The target is a MarR family protein from Lactobacillales.

Target sequence: MSNLTQEWLNRTREQKKNLELLETRLIEESNITLNEYYVLYFLNISEEKEMRLNDLQLEIGLSQSAMSRMISRMENKNCSLIERHCCMTDRRGIYIGITKSGFLKLKSSQKIVDSIVRKFLN

Starting nanobody, numbered sequentially along its chain: QVQLQESGGGLVQPGSSLRLSCAASGFTFSHRHMHWVRQAPGKGPEWVSIINGRGTETNYATSVKGRFSISRDNPSKTLYLQMNSLRPEDSAVYYCARGQFHFKKLSEDLEDLDYRGQGTQVTVSS

Computed backbone of the complex, before any changes:
């Protein structure tokens, strides 16, 4: 007879190990976290290469404070990976756009992510 | 739908001035770097100038520096190129183009452009 807590633990332990492996490799080889990789990914696939900050936060799933710290880190790297826009005239809030440095970081990091995720999905 | 429409070209004598305009629509104009690119007959495209989204930073190809001035009016979504002291070697089709990426150090690389207009002809001849 299966225990629901144990079944849940069995499912989530492997996923947690996979995420930890992926993030360790990203930090070591690309100097970005997994969430920073997701930010670059979502910005790149968007039609304008930009998203409203609130929409990006919903996709990433971080608290407002954690999101703010992450965005600041990404703006302050030696080559800024993202750029902030204020849309004062239309009052739609703050937009985050991907820079060329961010795009190049995404492409190099994507090779790492793909090599690891392929193992998880097979 | 991204649209860029250039105007203001013509036939002029050496030493003359022209002002090119580019009307933009279909995107958030003030967020994007904008460029002028030109292509002379029998030559590949040549990057001319760039302006950042806010209009606070500009750069120019050495062949036009000091003679050309790029500007923008974000409320009207219009890009401009003021061309002074025109020379026969400035004869080309001039294109307005949009930078692919957001605020990064200004890029002179043509591969960083994602859209351009149909162009406007500038001919400098005596």
């Amino acid at each position: 007879m299966s225990n629901l807590t144990q079944e849940w633990l069995n499912r989530t332990r492997e996923q947690k190990k996979n995420l930890e492996l992926l993030e360790t490799r990203l930090i070591e080889e690309s100097n970005i976290t997994l969430n920073e990789y997701y930010v670059l990914y979502f910005l790149n696939i968007s039609e304008e290469k930009e998203m409203r900050l609130n929409d990006l936060q919903l996709e990433i799933g971080l608290s407002q404070s954690a999101m703010s710290r992450m965005i600041s880190r990404m703006e302050n790297k030696n080559c800024s990976l993202i750029e902030r826009h204020c849309c004062m005239t239309d009052r739609r809030g703050i937009y985050i756009g991907i820079t060329k440095s961010g795009f190049l970081k995404l492409k190099s990091s994507q090779k790492i992510v793909d090599s690891i995720v392929r193992k998880f999905l097979n | 739908q991204v649209q860029l429409q250039e105007s203001g070209g013509g036939l002029v004598q050496p030493g003359s001035s022209l002002r090119l305009s580019c009307a933009a629509s279909g995107f958030t104009f003030s967020h994007r770097h904008m460029h002028w690119v030109r292509q002379a007959p029998g030559k590949g495209p040549e990057w001319v100038s760039i302006i950042n989204g806010r209009g606070t930073e500009t750069n120019y190809a050495t062949s036009v520096k000091g003679r050309f001035s790029i500007s923008r009016d974000n409320p009207s979504k219009t890009l401009y190129l003021q061309m002074n002291s025109l020379r026969p070697e400035d004869s080309a089709v001039y294109y307005c183009a949009r930078g692919q990426f957001h605020f990064k150090k200004l890029s002179e690389d043509l591969e960083d452009l994602d859209y351009r207009g149909q162009g406007t002809q500038v001919t400098v001849s005596s």

All structures and binding effects here are model predictions, and experiments might show something different.

Gly99Glu, in CDR3 of the binder, scores above the starting design and becomes the template, the running best on which further mutations are made. The starting design cannot be placed reliably on the target, whereas this variant can. Glu99 itself makes no lasting contact with the target, so the benefit may be indirect, perhaps from replacing a flexible glycine in the loop.

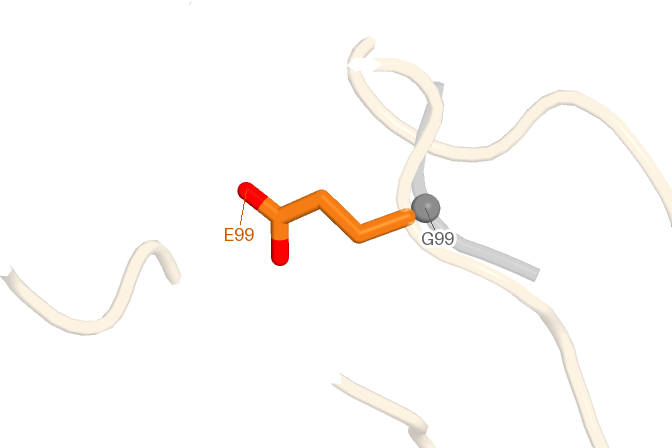
Gly99Glu, with the old residue in gray and the new in orange; target residues, blue in the close-ups, are too distant to appear here. Throughout, dashed lines are the polar contacts of just the one model drawn; the text counts only contacts that most of the models share.

With Phe101Ser in CDR3, computed binding goes down sharply, and the mutation is dropped. In the template, the phenyl ring rests against target Thr99, Lys100 and Phe103. The serine variant has no dependable binding mode, probably because a small polar side chain cannot cover this surface.

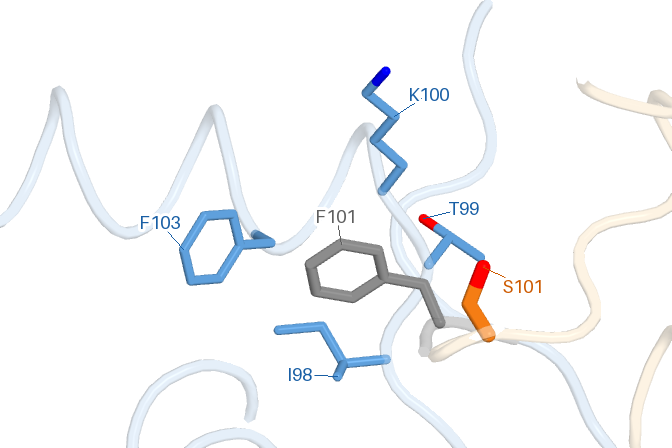
Phe101Ser overlaid on the template pose, beside target Ile98, Thr99, Lys100 and Phe103.

The CDR1 mutation His31Glu is computed to be strongly unfavorable. Binder His31 hydrogen-bonds to target Glu50 and lies against target His85 and Tyr95, but with glutamate the placement of the nanobody becomes uncertain. Losing the ring and bringing a negative charge close to Glu50 could both contribute. The template keeps His31.

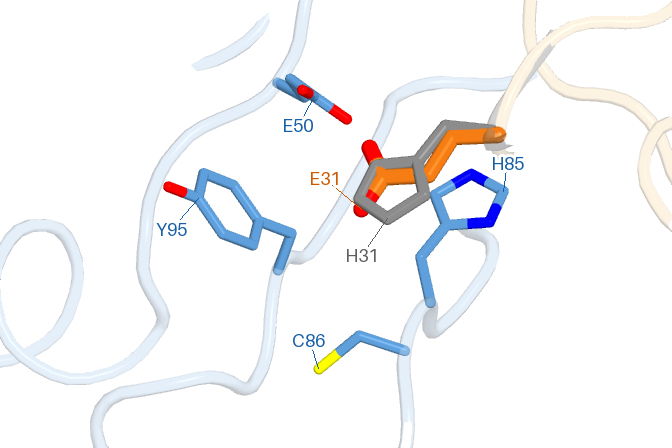
His31Glu overlaid on the template pose, with target Glu50, His85, Cys86 and Tyr95.

Glu111Asp leaves predicted binding about the same and is not adopted. Neither acid at this CDR3 position holds a persistent contact with the target, which fits the indifference to side-chain length. Elsewhere, binder His102 loses its packing against target Glu83 at no apparent cost.

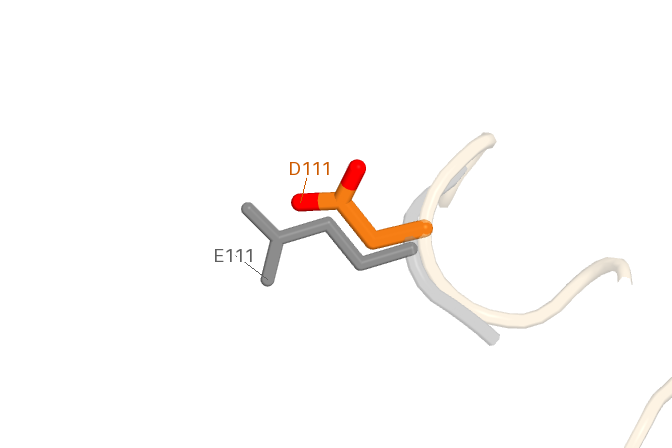
Glu111Asp, with no target residue near enough to be drawn.

Asp112Pro scores far below the template, which stays as it is. Asp112, in CDR3, lies against target Lys100 and forms a salt bridge with it, while the proline variant settles into no clear orientation. Proline removes the charge, but it also restricts the backbone and lacks an amide hydrogen, and this variant alone cannot separate those effects.

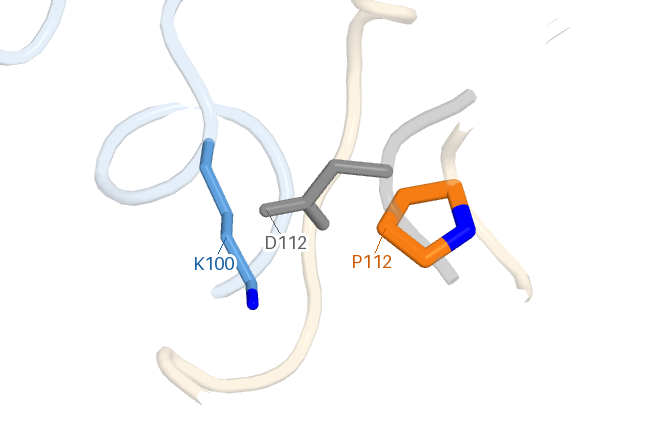
Asp112Pro overlaid on the template pose, next to target Lys100.

Predicted binding is weaker with His102Gly in CDR3, so the histidine stays. Binder His102 sits among target Lys49, Glu50, Glu83 and Gly97. It hydrogen-bonds to target His85 and to the backbone of target Glu48 and Lys49, and its own backbone pairs with that of target Ile98. Glycine offers no side chain to fill this site, a likely reason why the variant cannot be positioned with confidence.

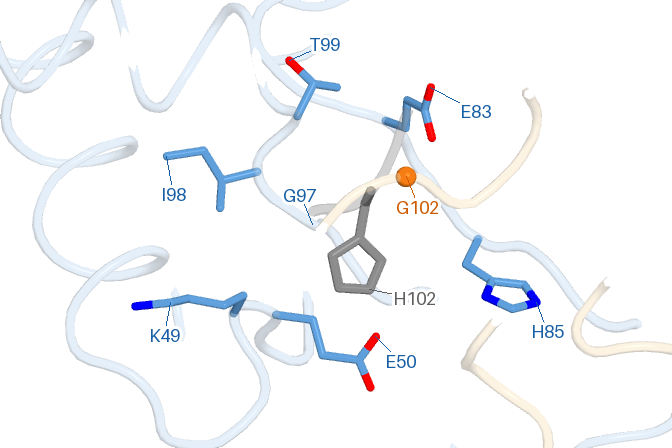
His102Gly among target Lys49, Glu50, Glu83, His85, Gly97, Ile98 and Thr99.

Asp109Glu, also in CDR3, scores level with the template and is not carried forward. Binder Asp109 forms a salt bridge with target Lys100, whereas the longer glutamate finds no regular partner. The hydrogen bond from binder His102 to the backbone of target Lys49 also disappears. Neither interaction seems essential in this setting.

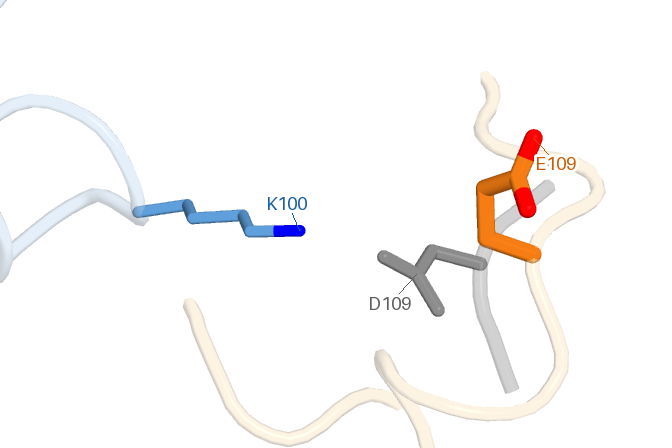
Asp109Glu, shown with target Lys100.

Phe101Ile makes predicted binding much weaker, and the template is unchanged. The packing of binder Phe101 against target Thr99, Lys100 and Phe103 again gives way to an ill-defined complex. Since isoleucine is nonpolar yet shares the outcome of serine, hydrophobicity alone appears insufficient. The site probably needs the reach or flat face of an aromatic ring.

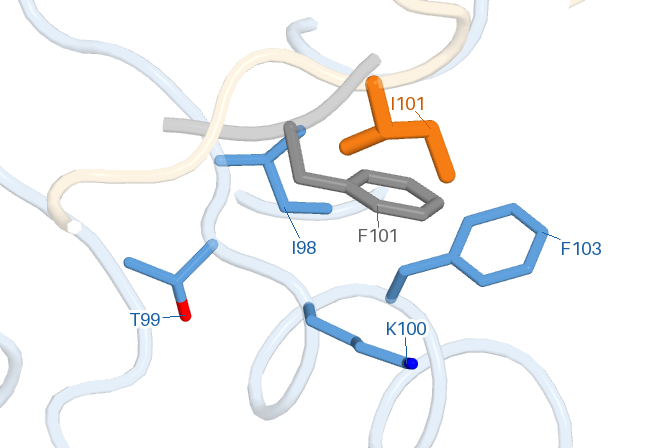
Phe101Ile beside target Ile98, Thr99, Lys100 and Phe103.

Computed binding goes up with Phe103His in the binder's CDR3, and this variant becomes the template. The phenylalanine leans on target Thr99, while the histidine contacts target Lys100 instead. A smaller, more polar ring may be better suited to the neighborhood of a threonine and a lysine.

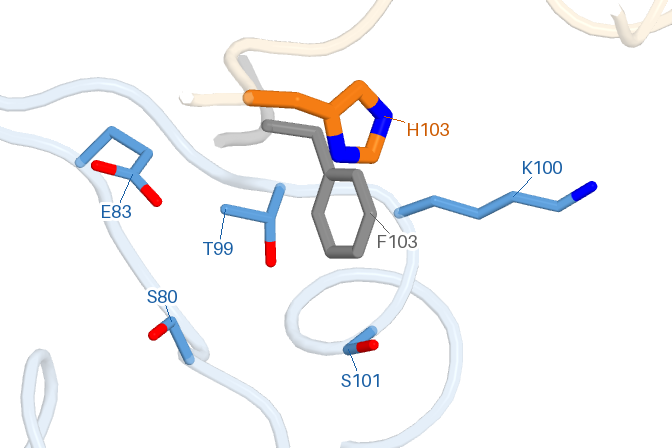
Binder Phe103His with target Ser80, Glu83, Thr99, Lys100 and Ser101.

His102Tyr scores below the new template and is set aside. Tyrosine preserves the hydrogen bonds to the backbone of target Glu48 and Ile98 and much of the packing, but it only rests against target His85, where histidine makes a hydrogen bond. Target Glu48 also loses its salt bridges to binder Arg32 and Arg98, while gaining hydrogen bonds from binder Thr28. The larger ring seems to fit only by shifting the surrounding interface.

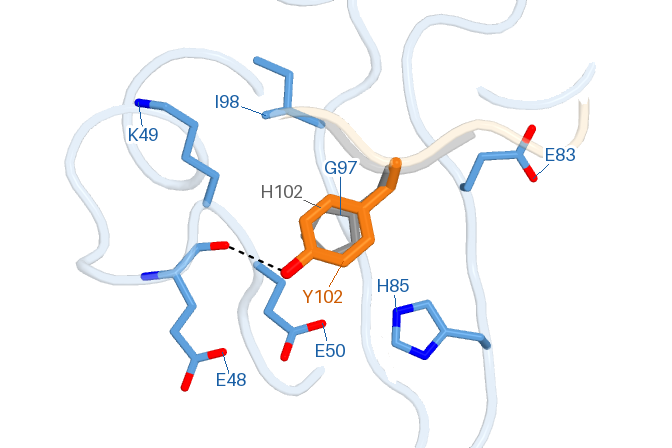
His102Tyr among target Glu48, Lys49, Glu50, Glu83, His85, Gly97 and Ile98.

Asp112Gln is computed to be roughly neutral, and the template retains aspartate. Glutamine gives up the salt bridge to target Lys100 and merely grazes that residue. Other contacts are traded: among them, binder Thr28 gains hydrogen bonds to target Glu48, binder Arg98 loses its salt bridge there, and binder His102 loses its hydrogen bond to target His85. Because the charge at position 112 appears dispensable, the proline penalty more likely arises from the backbone.

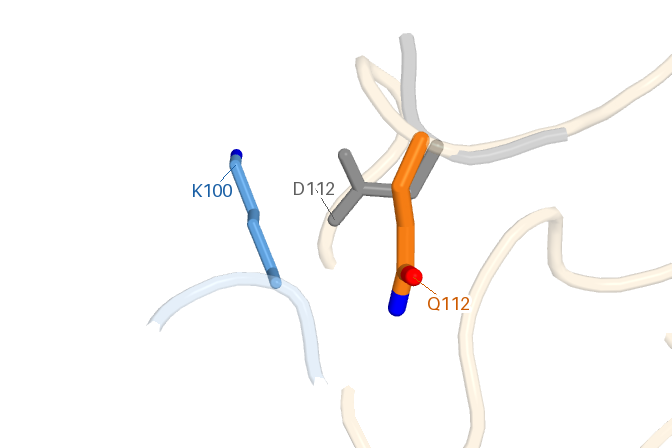
Asp112Gln next to target Lys100.

Thr28Ile, in CDR1, gives stronger predicted binding and is taken into the template. Threonine has only a glancing contact with target Glu50, whereas isoleucine sits against target Tyr95. Pairing a nonpolar side chain with this aromatic ring plausibly extends the patch already covered by binder His31.

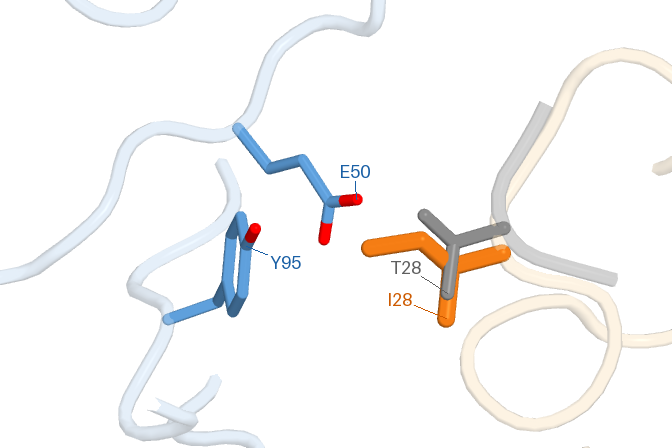
Thr28Ile with target Glu50 and Tyr95.

For Arg32Tyr, in the same loop, computed binding goes down steeply, so arginine is retained. Binder Arg32 engages target Glu48 through a salt bridge to its side chain and a hydrogen bond to its backbone. Tyrosine cannot supply the positive charge, which may be why no reliable complex emerges for this variant.

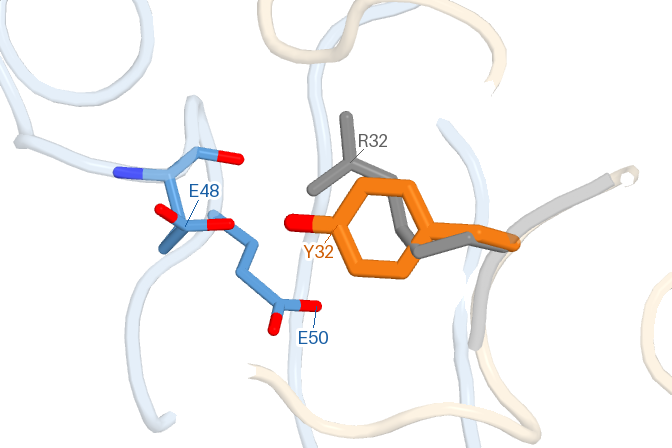
Arg32Tyr overlaid on the template pose, near target Glu48 and Glu50.

His102Gly, now made on the template carrying Ile28 and His103, is again computed to be unfavorable and is not kept. This time the variant has a defined position, in which Gly102 only brushes target Glu83, Ile98, Thr99 and Lys100. The hydrogen bonds and close packing of the histidine are gone, and binder Phe101 loses contact with target Lys49. This supports a role for the histidine in anchoring the loop.

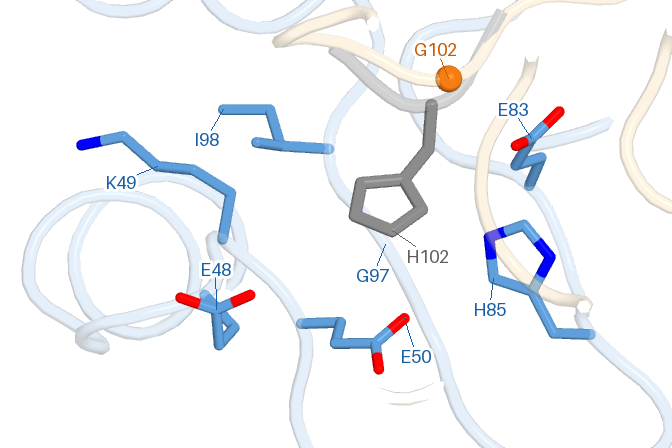
His102Gly with target Glu48, Lys49, Glu50, Glu83, His85, Gly97 and Ile98.

The His102Lys variant scores far below the template and is discarded. Lysine keeps the hydrogen bonds to the backbone of target Glu48 and Ile98 and adds a salt bridge to target Glu50, but it makes no hydrogen bond to target His85. Binder Ile28 moves from target Tyr95 to Glu48, binder His31 leaves target His85, and binder Arg98 loses its salt bridge to target Glu48. The new charge pair apparently cannot offset this rearrangement, even with an added hydrogen bond from binder Arg32 to the backbone of target Glu47.

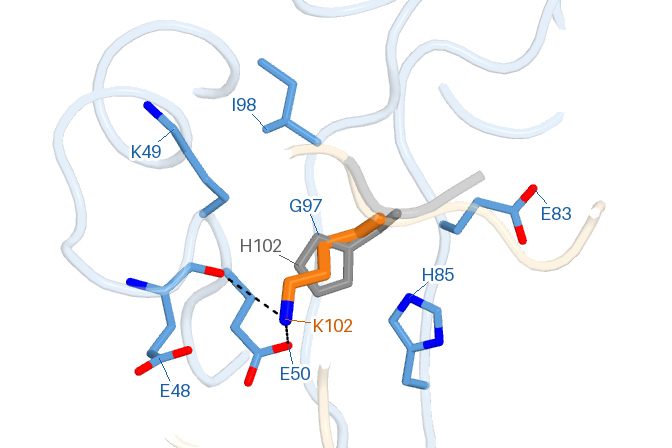
His102Lys surrounded by target Glu48, Lys49, Glu50, Glu83, His85, Gly97 and Ile98.

With His31Gly in CDR1, predicted binding is much weaker, and the template again keeps its histidine. Glycine maintains neither the hydrogen bond to target Glu50 nor the packing against target Glu50, His85 and Tyr95. Binder His102 also loses its hydrogen bond to target His85. As glycine introduces no charge, the loss of the imidazole ring could account for both this result and that of His31Glu.

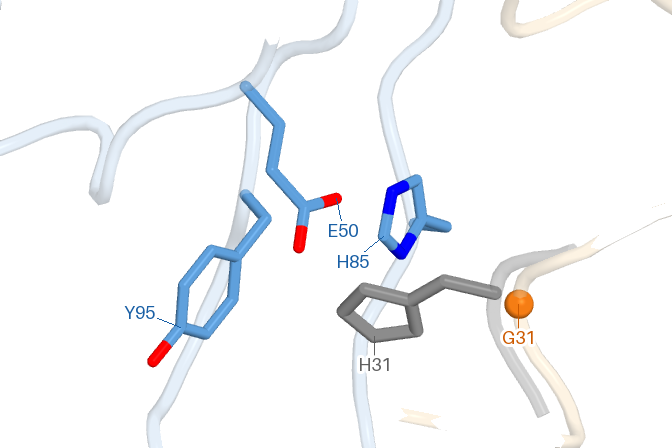
His31Gly beside target Glu50, His85 and Tyr95.

His103Asp in CDR3 is computed to be strongly favorable, and the variant becomes the template. Where histidine lies against target Lys100, aspartate contacts target Thr99 and hydrogen-bonds to the backbone of Lys100. A short carboxylate is a good acceptor for a backbone amide, and the nearby lysine may also favor its charge. The progression from phenylalanine through histidine to aspartate suggests that polar fit matters more here than bulk.

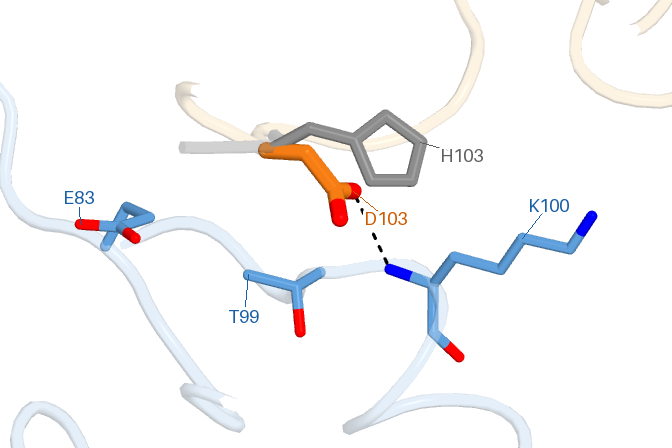
His103Asp with target Glu83, Thr99 and Lys100.

The best design overall is Thr28Ile + Gly99Glu + Phe103Asp. It scores far above the starting nanobody, and its interface is predicted with confidence.

Final sequence: QVQLQESGGGLVQPGSSLRLSCAASGFIFSHRHMHWVRQAPGKGPEWVSIINGRGTETNYATSVKGRFSISRDNPSKTLYLQMNSLRPEDSAVYYCAREQFHDKKLSEDLEDLDYRGQGTQVTVSS

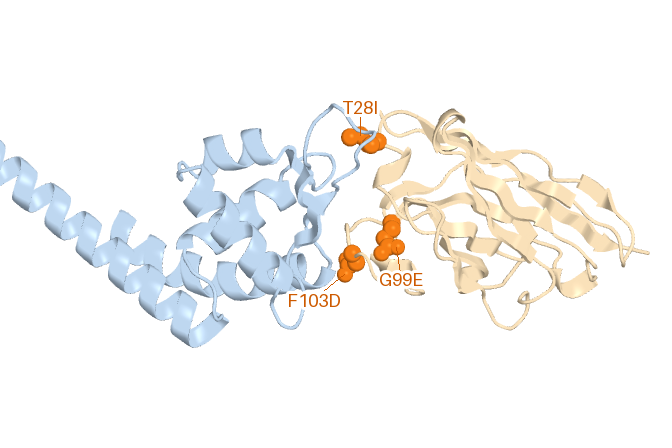
The final complex, with the target in pale blue, the binder in pale orange and the side chains of Thr28Ile + Gly99Glu + Phe103Asp as orange spheres.

The predictions favor a binder that uses CDR1 and CDR3 to cover target Glu48 to Glu50, the strand residues His85 and Tyr95, and the stretch from Gly97 to Phe103. In CDR3, they call for an aromatic phenylalanine at 101 against target Thr99, Lys100 and Phe103, and a histidine at 102 that fits between target Lys49, Glu50, His85 and Gly97. Binder position 103 does best with a short hydrogen-bond acceptor, aspartate, directed at the backbone of target Lys100. In CDR1, the preferred residues are a nonpolar isoleucine at 28 on target Tyr95, a histidine at 31 bonded to target Glu50, and a positively charged arginine at 32 that joins binder Arg98 in pairing with target Glu48.

Glutamate is favored over glycine at binder position 99 despite having no stable target contact, while positions 109, 111 and 112 tolerate the mild substitutions tried, even when a salt bridge to target Lys100 is lost. The predictions argue against small or branched aliphatic side chains at binder position 101, removal of the ring at 31, tyrosine at 32 and proline at 112. They also disfavor every replacement tried for binder His102, including one that gains a salt bridge.